# Reading a nanobody interface, swap by swap

The starting design is a 122-residue nanobody (VHH), modelled against a mostly loop-built surface of poly-beta-1,6-N-acetyl-D-glucosamine N-deacetylase from Pseudomonadota. All structures and binding outcomes here are computed predictions, with no measurements behind them.

Target sequence: MNTWIFSLCCALLMLACPPARAEMPAMEPNVVVLVYHRFASTVDSTMTVRMQTFEAHLQAIEAAGYRIVPLADILRWHQGEQDALPGKAVAITVDDGHRSVYETLWPALRGRHVPVTLFVYPSAISNAAYAMTWPQLRALARTGQFDVQAHTYWHPNFRVERMHRSTDDFVKFARDQLRRAKVRIETEIGVRVHLLAWPFGIHDPELERIAREEGYTAAFTLDAQPLRASQPAMALPRYLITDGCGARCMTNILNAAEGNHE

Starting binder: QVQLQESGGGSVQPGGSLTLSCAASGYFEYFEEFGWFRQAPGKENEGVAAINLNLGITTYADSVKGRFTISRDNAKDTVYLRMNSLKPEDTAIYYCASEYSGGEHSGEFDYWGQGTQVTVSS

Predicted starting complex, target first:
Amino acid sequence: MNTWIFSLCCALLMLACPPARAEMPAMEPNVVVLVYHRFASTVDSTMTVRMQTFEAHLQAIEAAGYRIVPLADILRWHQGEQDALPGKAVAITVDDGHRSVYETLWPALRGRHVPVTLFVYPSAISNAAYAMTWPQLRALARTGQFDVQAHTYWHPNFRVERMHRSTDDFVKFARDQLRRAKVRIETEIGVRVHLLAWPFGIHDPELERIAREEGYTAAFTLDAQPLRASQPAMALPRYLITDGCGARCMTNILNAAEGNHE
Amino acid sequence: QVQLQESGGGSVQPGGSLTLSCAASGYFEYFEEFGWFRQAPGKENEGVAAINLNLGITTYADSVKGRFTISRDNAKDTVYLRMNSLKPEDTAIYYCASEYSGGEHSGEFDYWGQGTQVTVSS
């Protein structure tokens, strides 16, 4: 009990002492991911945001002291890279590949340091009248301002499609959606595709497993809350933005992200 | 295959009400959004109201907020526009339109009805 217990206590004390847990300070950065769909001068769909509304959002973000960062920076931080983010970070994402990204959003962002991630479903690109063409998407990607990622191959509602299939057929269907999206975008744009936006925000453990197997490292939902380090990589939240969300609404979103510090 | 048919138009006095219906036939697996648009004489089409069938989100033009309501009857594949407190400025041809997204050979199906006249007499 004598010298042996003293030596053991000192060794245990030495092993129990070094937490080195300063890697994640008590104060987590405030991280918000926004999702838009369409841009115009008038509201002609539930997913259309007027350019004046979007401009008010950019001003509210700046006024609140947030920096607009590439989504990739948020992902590096979420994966454990301590210095990847400022204390207040916003990422802008746009789903569906609507032609207004090329025709309306890009001209408004030209010469501004506003990085954007595009989640597209390839079936519409160079095919549907509402969508961009592959040359237009390549032009956006070449600016270095737009990152092009996947929104499945043709944007299924996985709940509906599951109802029409056996379990095994559904797994094959979902895998095909995720694989073809990745392959087609990589072929057409020449970028690595490893990020996914879930159509309608629909996901479950089986879909998440399939996405990981297909080489996706992160996937995004429509769960309206701040993005935190503790959240699973295959179900990261985003705030869906419609035109009804003006400057006050944006300020409230950003303030809610800060409430965790108080 | 997809056909949209509007009904319920007519003439009313200022302050009156009308309900427009948009019946969809040739339903495909993936209706996503329905919208009501209007064109007054000499003016461009403007969006009036829209509903996203998968997310349950609605939107309205500022000029009709609080007076118009868009809704859906899933059993009848029909979308409605209930118009209250009508004004002479609401006089127009009203069109129902739908967008599809998704499907194995996905492409936007920009389907429009033939239109129904709404006249609000001063």

Numbering runs sequentially along each chain, without an antibody scheme.

In the binder's CDR1, Glu32 rests against target Phe200, and Glu33 hydrogen-bonds to target Thr46. CDR2 gathers around the same two target residues, and CDR3 reaches target Tyr130. Salt bridges join binder Asp62 and Glu99 to target Arg50 and Arg38, respectively. Each variant makes one swap in the best binder so far, the incumbent.

## p.Tyr30Asn

Problem: Would you keep p.Tyr30Asn, in CDR1, or drop it?

Solution: Drop it; predicted binding suffers. Tyrosine only grazes target Glu161, while asparagine finds no stable partner, and binder Ala50 loses contact with target Ser45. The large ring may contribute more than its light touch suggests.

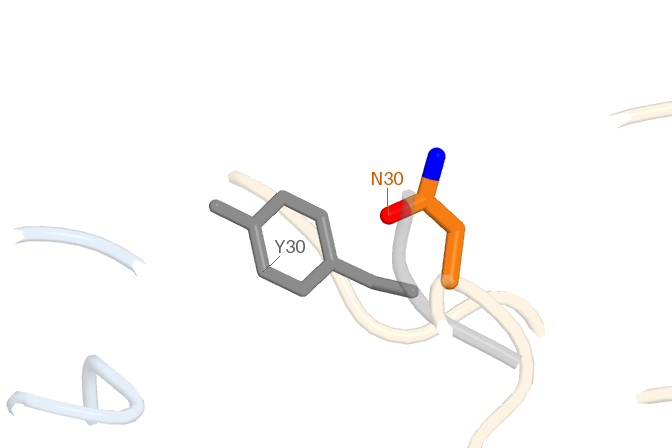
The p.Tyr30Asn swap, with the old binder laid onto the new pose: old side chain gray, new orange, and target residues blue, though none is near enough to draw here. Throughout, dashed lines are the polar contacts of just the one model drawn; the text counts only contacts that most of the models share.

## p.Asn52Asp

Problem: Does p.Asn52Asp, in CDR2, reduce the binder's hold on the target?

Solution: Yes, the predicted hold is greatly reduced, and the incumbent stays. Asparagine lies against target Thr46, whereas the variant cannot be placed with confidence. Since the shape hardly changes, the cost of partly burying a negative charge is a plausible cause.

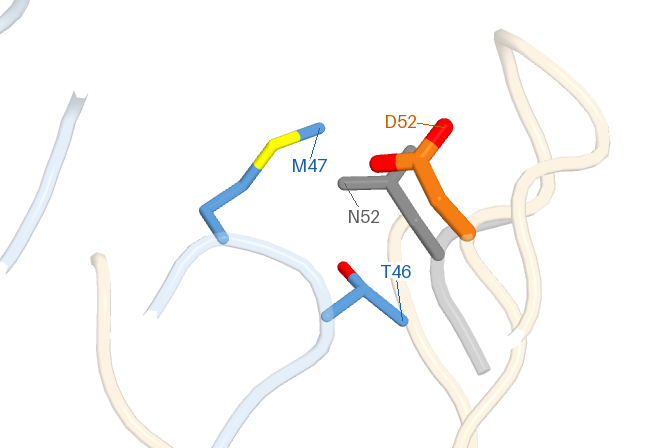
The p.Asn52Asp swap with target Thr46 and Met47.

## p.Glu32Val

Problem: Does p.Glu32Val, in CDR1, make the nanobody bind better?

Solution: Yes, predicted binding goes up, and this variant becomes the incumbent. Both side chains meet target Phe200, but a nonpolar valine probably suits that ring better than a carboxylate does. Binder Glu29 also gains contact with target Val160, and the backbone of binder Gly107 hydrogen-bonds to target Arg38.

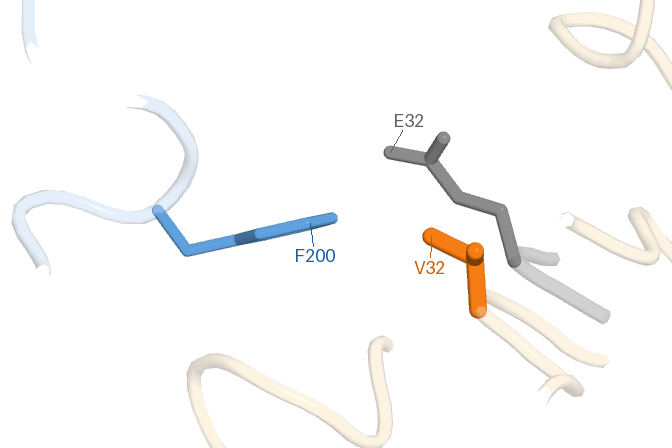
The p.Glu32Val swap beside target Phe200.

## p.Asn54Leu

Problem: Is p.Asn54Leu, in CDR2, one to keep or drop?

Solution: Either way; predicted binding hardly shifts, so the incumbent stands. Leucine leans on target Phe200 as asparagine does, and its greasier side chain finds no new partner.

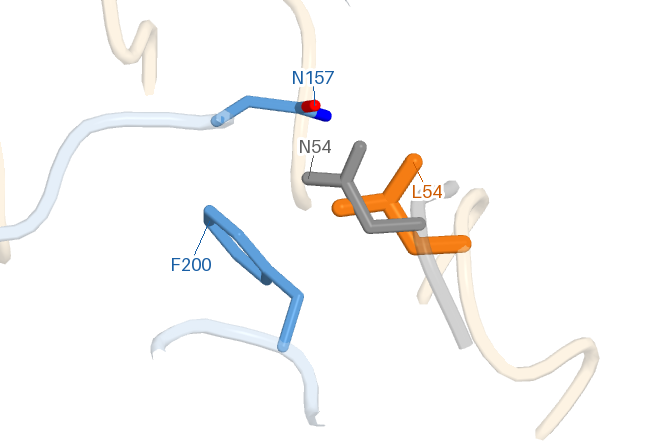
The p.Asn54Leu swap with target Asn157 and Phe200.

## p.Glu104Leu

Problem: Does p.Glu104Leu, in CDR3, loosen the hold?

Solution: Yes, the modelled hold is far weaker, and the swap is discarded. Binder Glu104 lies against target Trp154 and hydrogen-bonds through its backbone to target Ser123. Leucine merely brushes these two and target Tyr130. It has the same backbone groups, so the glutamate side chain probably helps position the loop.

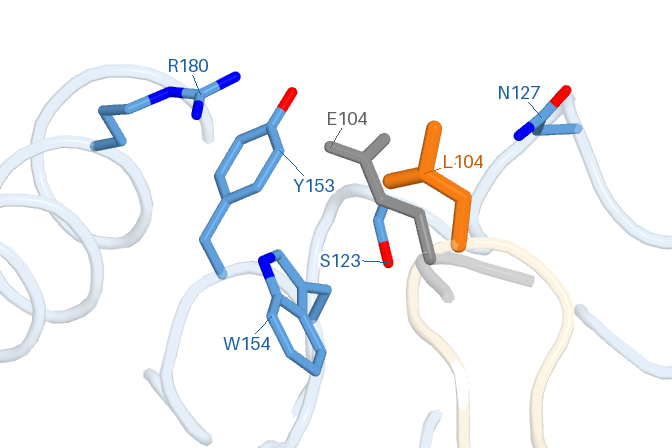
The p.Glu104Leu swap among target Ser123, Asn127, Tyr153, Trp154 and Arg180.

## p.Glu29Tyr

Problem: A quick question: does p.Glu29Tyr, in CDR1, improve binding?

Solution: No, predicted binding is far worse, so glutamate stays. The contact moves from target Val160 to target Met163. The bulky ring may fit poorly against this helix, though the exchange of partners alone does not explain so large a loss.

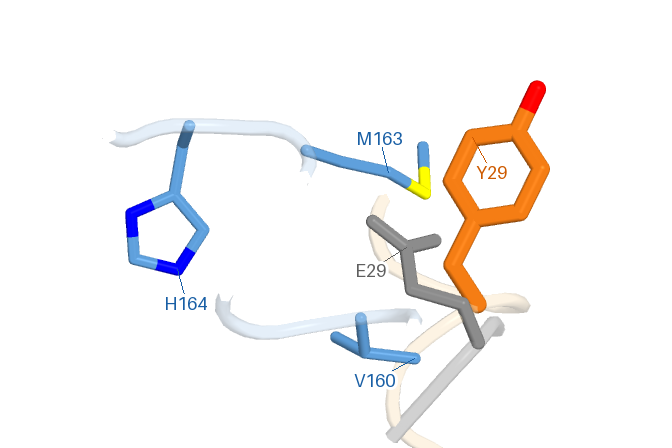
The p.Glu29Tyr swap with target Val160, Met163 and His164.

## p.Ser101Asn

Problem: Would you keep or drop p.Ser101Asn, in CDR3?

Solution: Keep it; predicted binding improves, and Asn101 joins Val32 in the incumbent. Serine only skims target Trp154 and His155, while the longer asparagine hydrogen-bonds to the His155 backbone, a likely source of the gain. Elsewhere, binder Tyr30 gains a hydrogen bond to target Glu161, and binder Gly107 loses its bond to target Arg38.

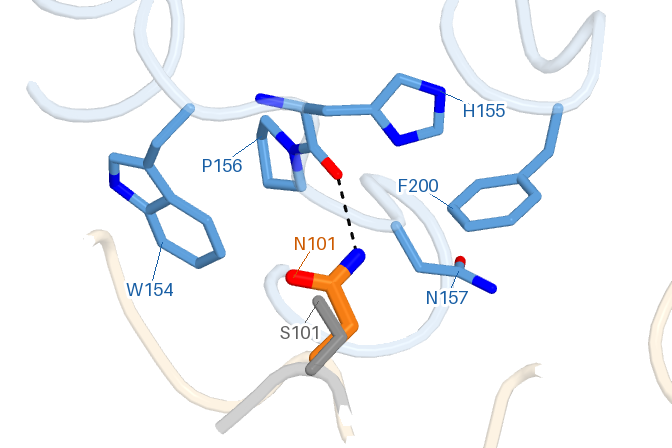
The p.Ser101Asn swap with target Trp154, His155, Pro156, Asn157 and Phe200.

## p.Asn54Phe

Problem: May I ask whether p.Asn54Phe, in CDR2, reduces the hold?

Solution: No, the predicted hold is essentially unaffected, and the incumbent remains. Phenylalanine keeps the contact with target Phe200 and extends to target Ile202, while binder Tyr30 settles against target Glu161. Touching more of the target need not make a better design.

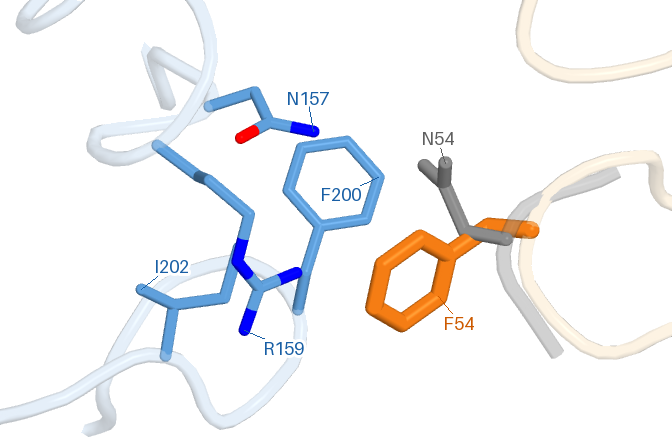
The p.Asn54Phe swap among target Asn157, Arg159, Phe200 and Ile202.

## p.Gly103Arg

Problem: Does p.Gly103Arg, in CDR3, strengthen binding?

Solution: No, computed binding stays about the same, and glycine is retained. Either residue scarcely reaches target Trp154. Binder Leu55, Ile57 and His105 gain contacts with target Leu222, Leu240 and Tyr121, respectively. However, binder Thr59 leaves target Ser45, and binder Glu104 loses its salt bridge to target Arg180, so gains and losses may cancel.

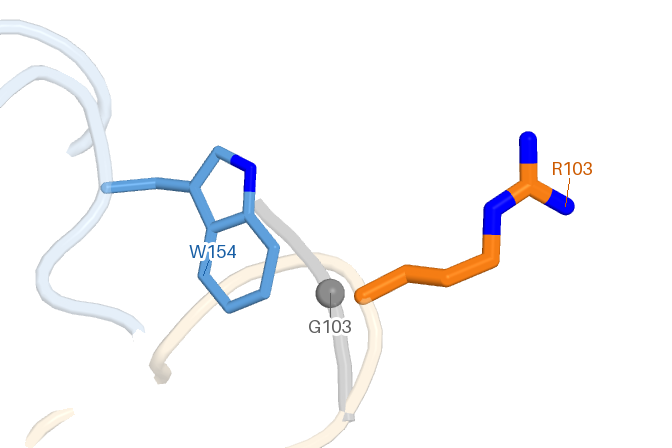
The p.Gly103Arg swap near target Trp154.

## p.Glu33Tyr

Problem: Should we keep p.Glu33Tyr, in CDR1, or drop it?

Solution: Drop it; predicted binding suffers badly. Glutamate sits against target Thr46 and hydrogen-bonds to both its backbone and its side chain. With tyrosine, no reliable binding arrangement emerges. A bulky phenol probably cannot reproduce the carboxylate's paired bonds.

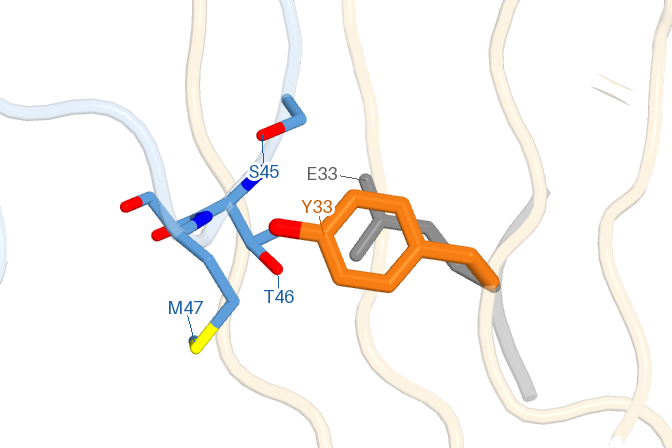
The p.Glu33Tyr variant laid onto the earlier design's pose, with target Ser45, Thr46 and Met47.

## p.Tyr30Asp

Problem: Does p.Tyr30Asp, in CDR1, weaken the hold?

Solution: Yes, the predicted hold is reduced, so tyrosine stays. In this incumbent it rests on target Val160 and hydrogen-bonds to target Glu161. Aspartate gives up both contacts and puts a negative charge near that glutamate. Repulsion may contribute, but neutral asparagine also fares worse, which points to losing the tyrosine as the shared cause.

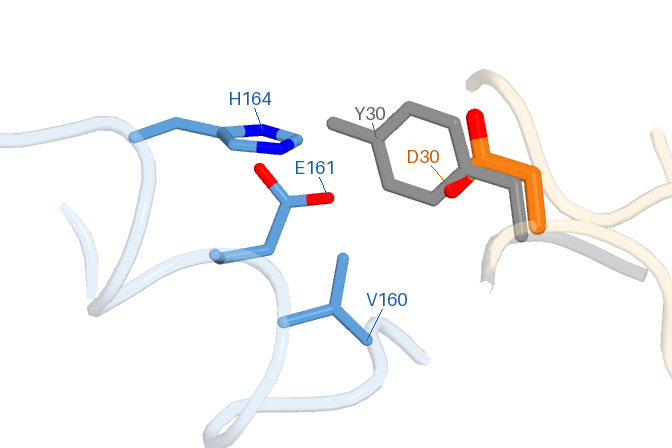
The p.Tyr30Asp swap with target Val160, Glu161 and His164.

## p.Asn54Val

Problem: Does the nanobody bind better with p.Asn54Val, in CDR2?

Solution: Yes, predicted binding rises, and Val54 enters the incumbent. The position still touches target Phe200, but binder Leu55 now meets target Phe200 and Leu222, and binder Ile57 meets target Leu240. Binder Tyr30 loses its hydrogen bond to target Glu161, and binder Glu99 its salt bridge to target Arg38.

Leucine and phenylalanine bring no clear gain here, so hydrophobicity alone is an unlikely explanation. Valine's compact, beta-branched shape may help its neighbours settle against the target.

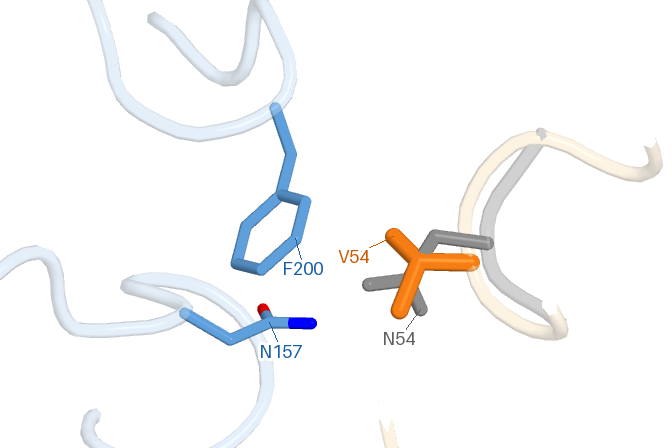
The p.Asn54Val swap with target Asn157 and Phe200.

## p.Glu29Thr

Problem: Would you keep p.Glu29Thr, in CDR1, or let it go?

Solution: Either way; expected binding barely moves, and the incumbent stands. Glutamate contacts target Val160 and hydrogen-bonds to target His164, whereas threonine only grazes Val160, so those contacts seem dispensable.

Shifts elsewhere may compensate. Binder Ile57 leaves target Leu240, but binder Leu55 meets target Met47, binder Glu99 again pairs with target Arg38, and binder Lys65 no longer crowds the like-charged target Arg50.

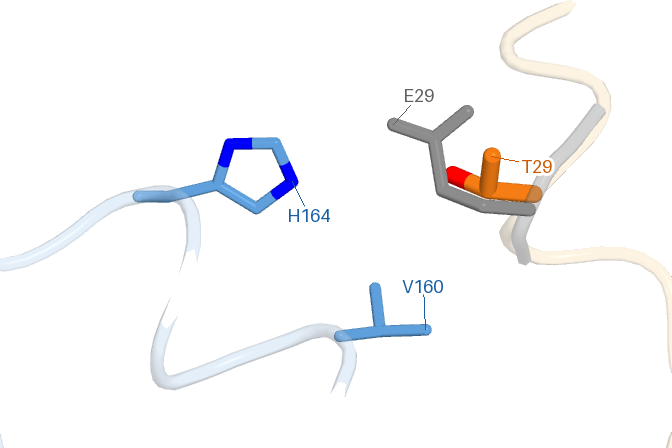
The p.Glu29Thr swap beside target Val160 and His164.

## p.Ile51Leu

Problem: Does p.Ile51Leu, in CDR2, cost the binder any grip?

Solution: No, the modelled grip is about the same, and isoleucine is retained. Both isomers make only glancing contact with target Thr46, so the target probably sees little difference.

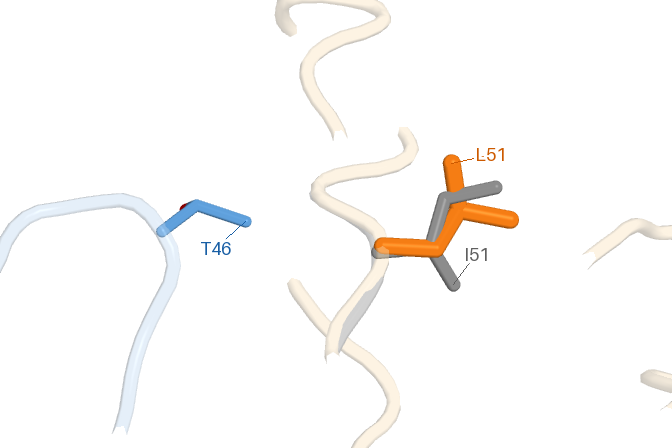
The p.Ile51Leu swap near target Thr46.

## p.Ala50Glu

Problem: Does p.Ala50Glu, in CDR2, make binding stronger?

Solution: No, it is predicted to bind worse, and alanine stays. Alanine fits against target Ser45, while glutamate only skims target Asp44, Ser45 and Thr46. Binder Ser106 gains a hydrogen bond to target Tyr130, but binder Glu33, Ile57 and Asp62 lose their links to the target's Thr46 backbone, Leu240 and Arg50, respectively. A long, charged side chain seems to disturb this snug patch.

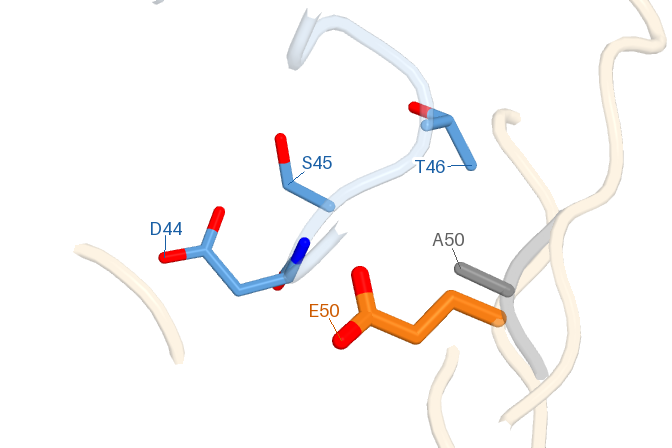
The p.Ala50Glu swap with target Asp44, Ser45 and Thr46.

## The design with p.Glu32Val, p.Asn54Val and p.Ser101Asn

The best design overall carries these three swaps. It is predicted to bind far better than the start, with a confidently modelled interface.

Final binder: QVQLQESGGGSVQPGGSLTLSCAASGYFEYFVEFGWFRQAPGKENEGVAAINLVLGITTYADSVKGRFTISRDNAKDTVYLRMNSLKPEDTAIYYCASEYNGGEHSGEFDYWGQGTQVTVSS

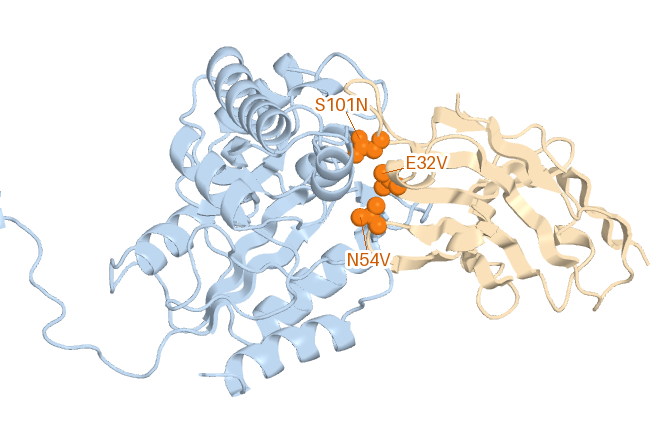
The whole final complex, target pale blue and binder pale orange, with the side chains of binder Val32, Val54 and Asn101 as orange spheres.

## What this target wants

Around target Phe200, the predictions favor compact nonpolar side chains: valines at binder positions 32 and 54, with binder Leu55 and Ile57 extending the patch to target Leu222 and Leu240. Larger hydrophobic residues at 54 offer no clear gain over asparagine.

At target Ser45 and Thr46, they favor the binder's hydrogen-bonding Glu33, neutral Asn52 and small Ala50. In CDR3, they favor Asn101, whose amide reaches the target's His155 backbone, and Glu104, which lies against target Tyr153 and Trp154 and pairs with target Arg180. Beside target Val160, they favor the binder's aromatic Tyr30.

The binder changes to avoid, by these predictions, are tyrosine at 29 or 33, an acidic residue at 50 or 52, leucine at 104, and asparagine or aspartate at 30. Threonine at 29, leucine at 51 and arginine at 103 appear tolerated, without benefit.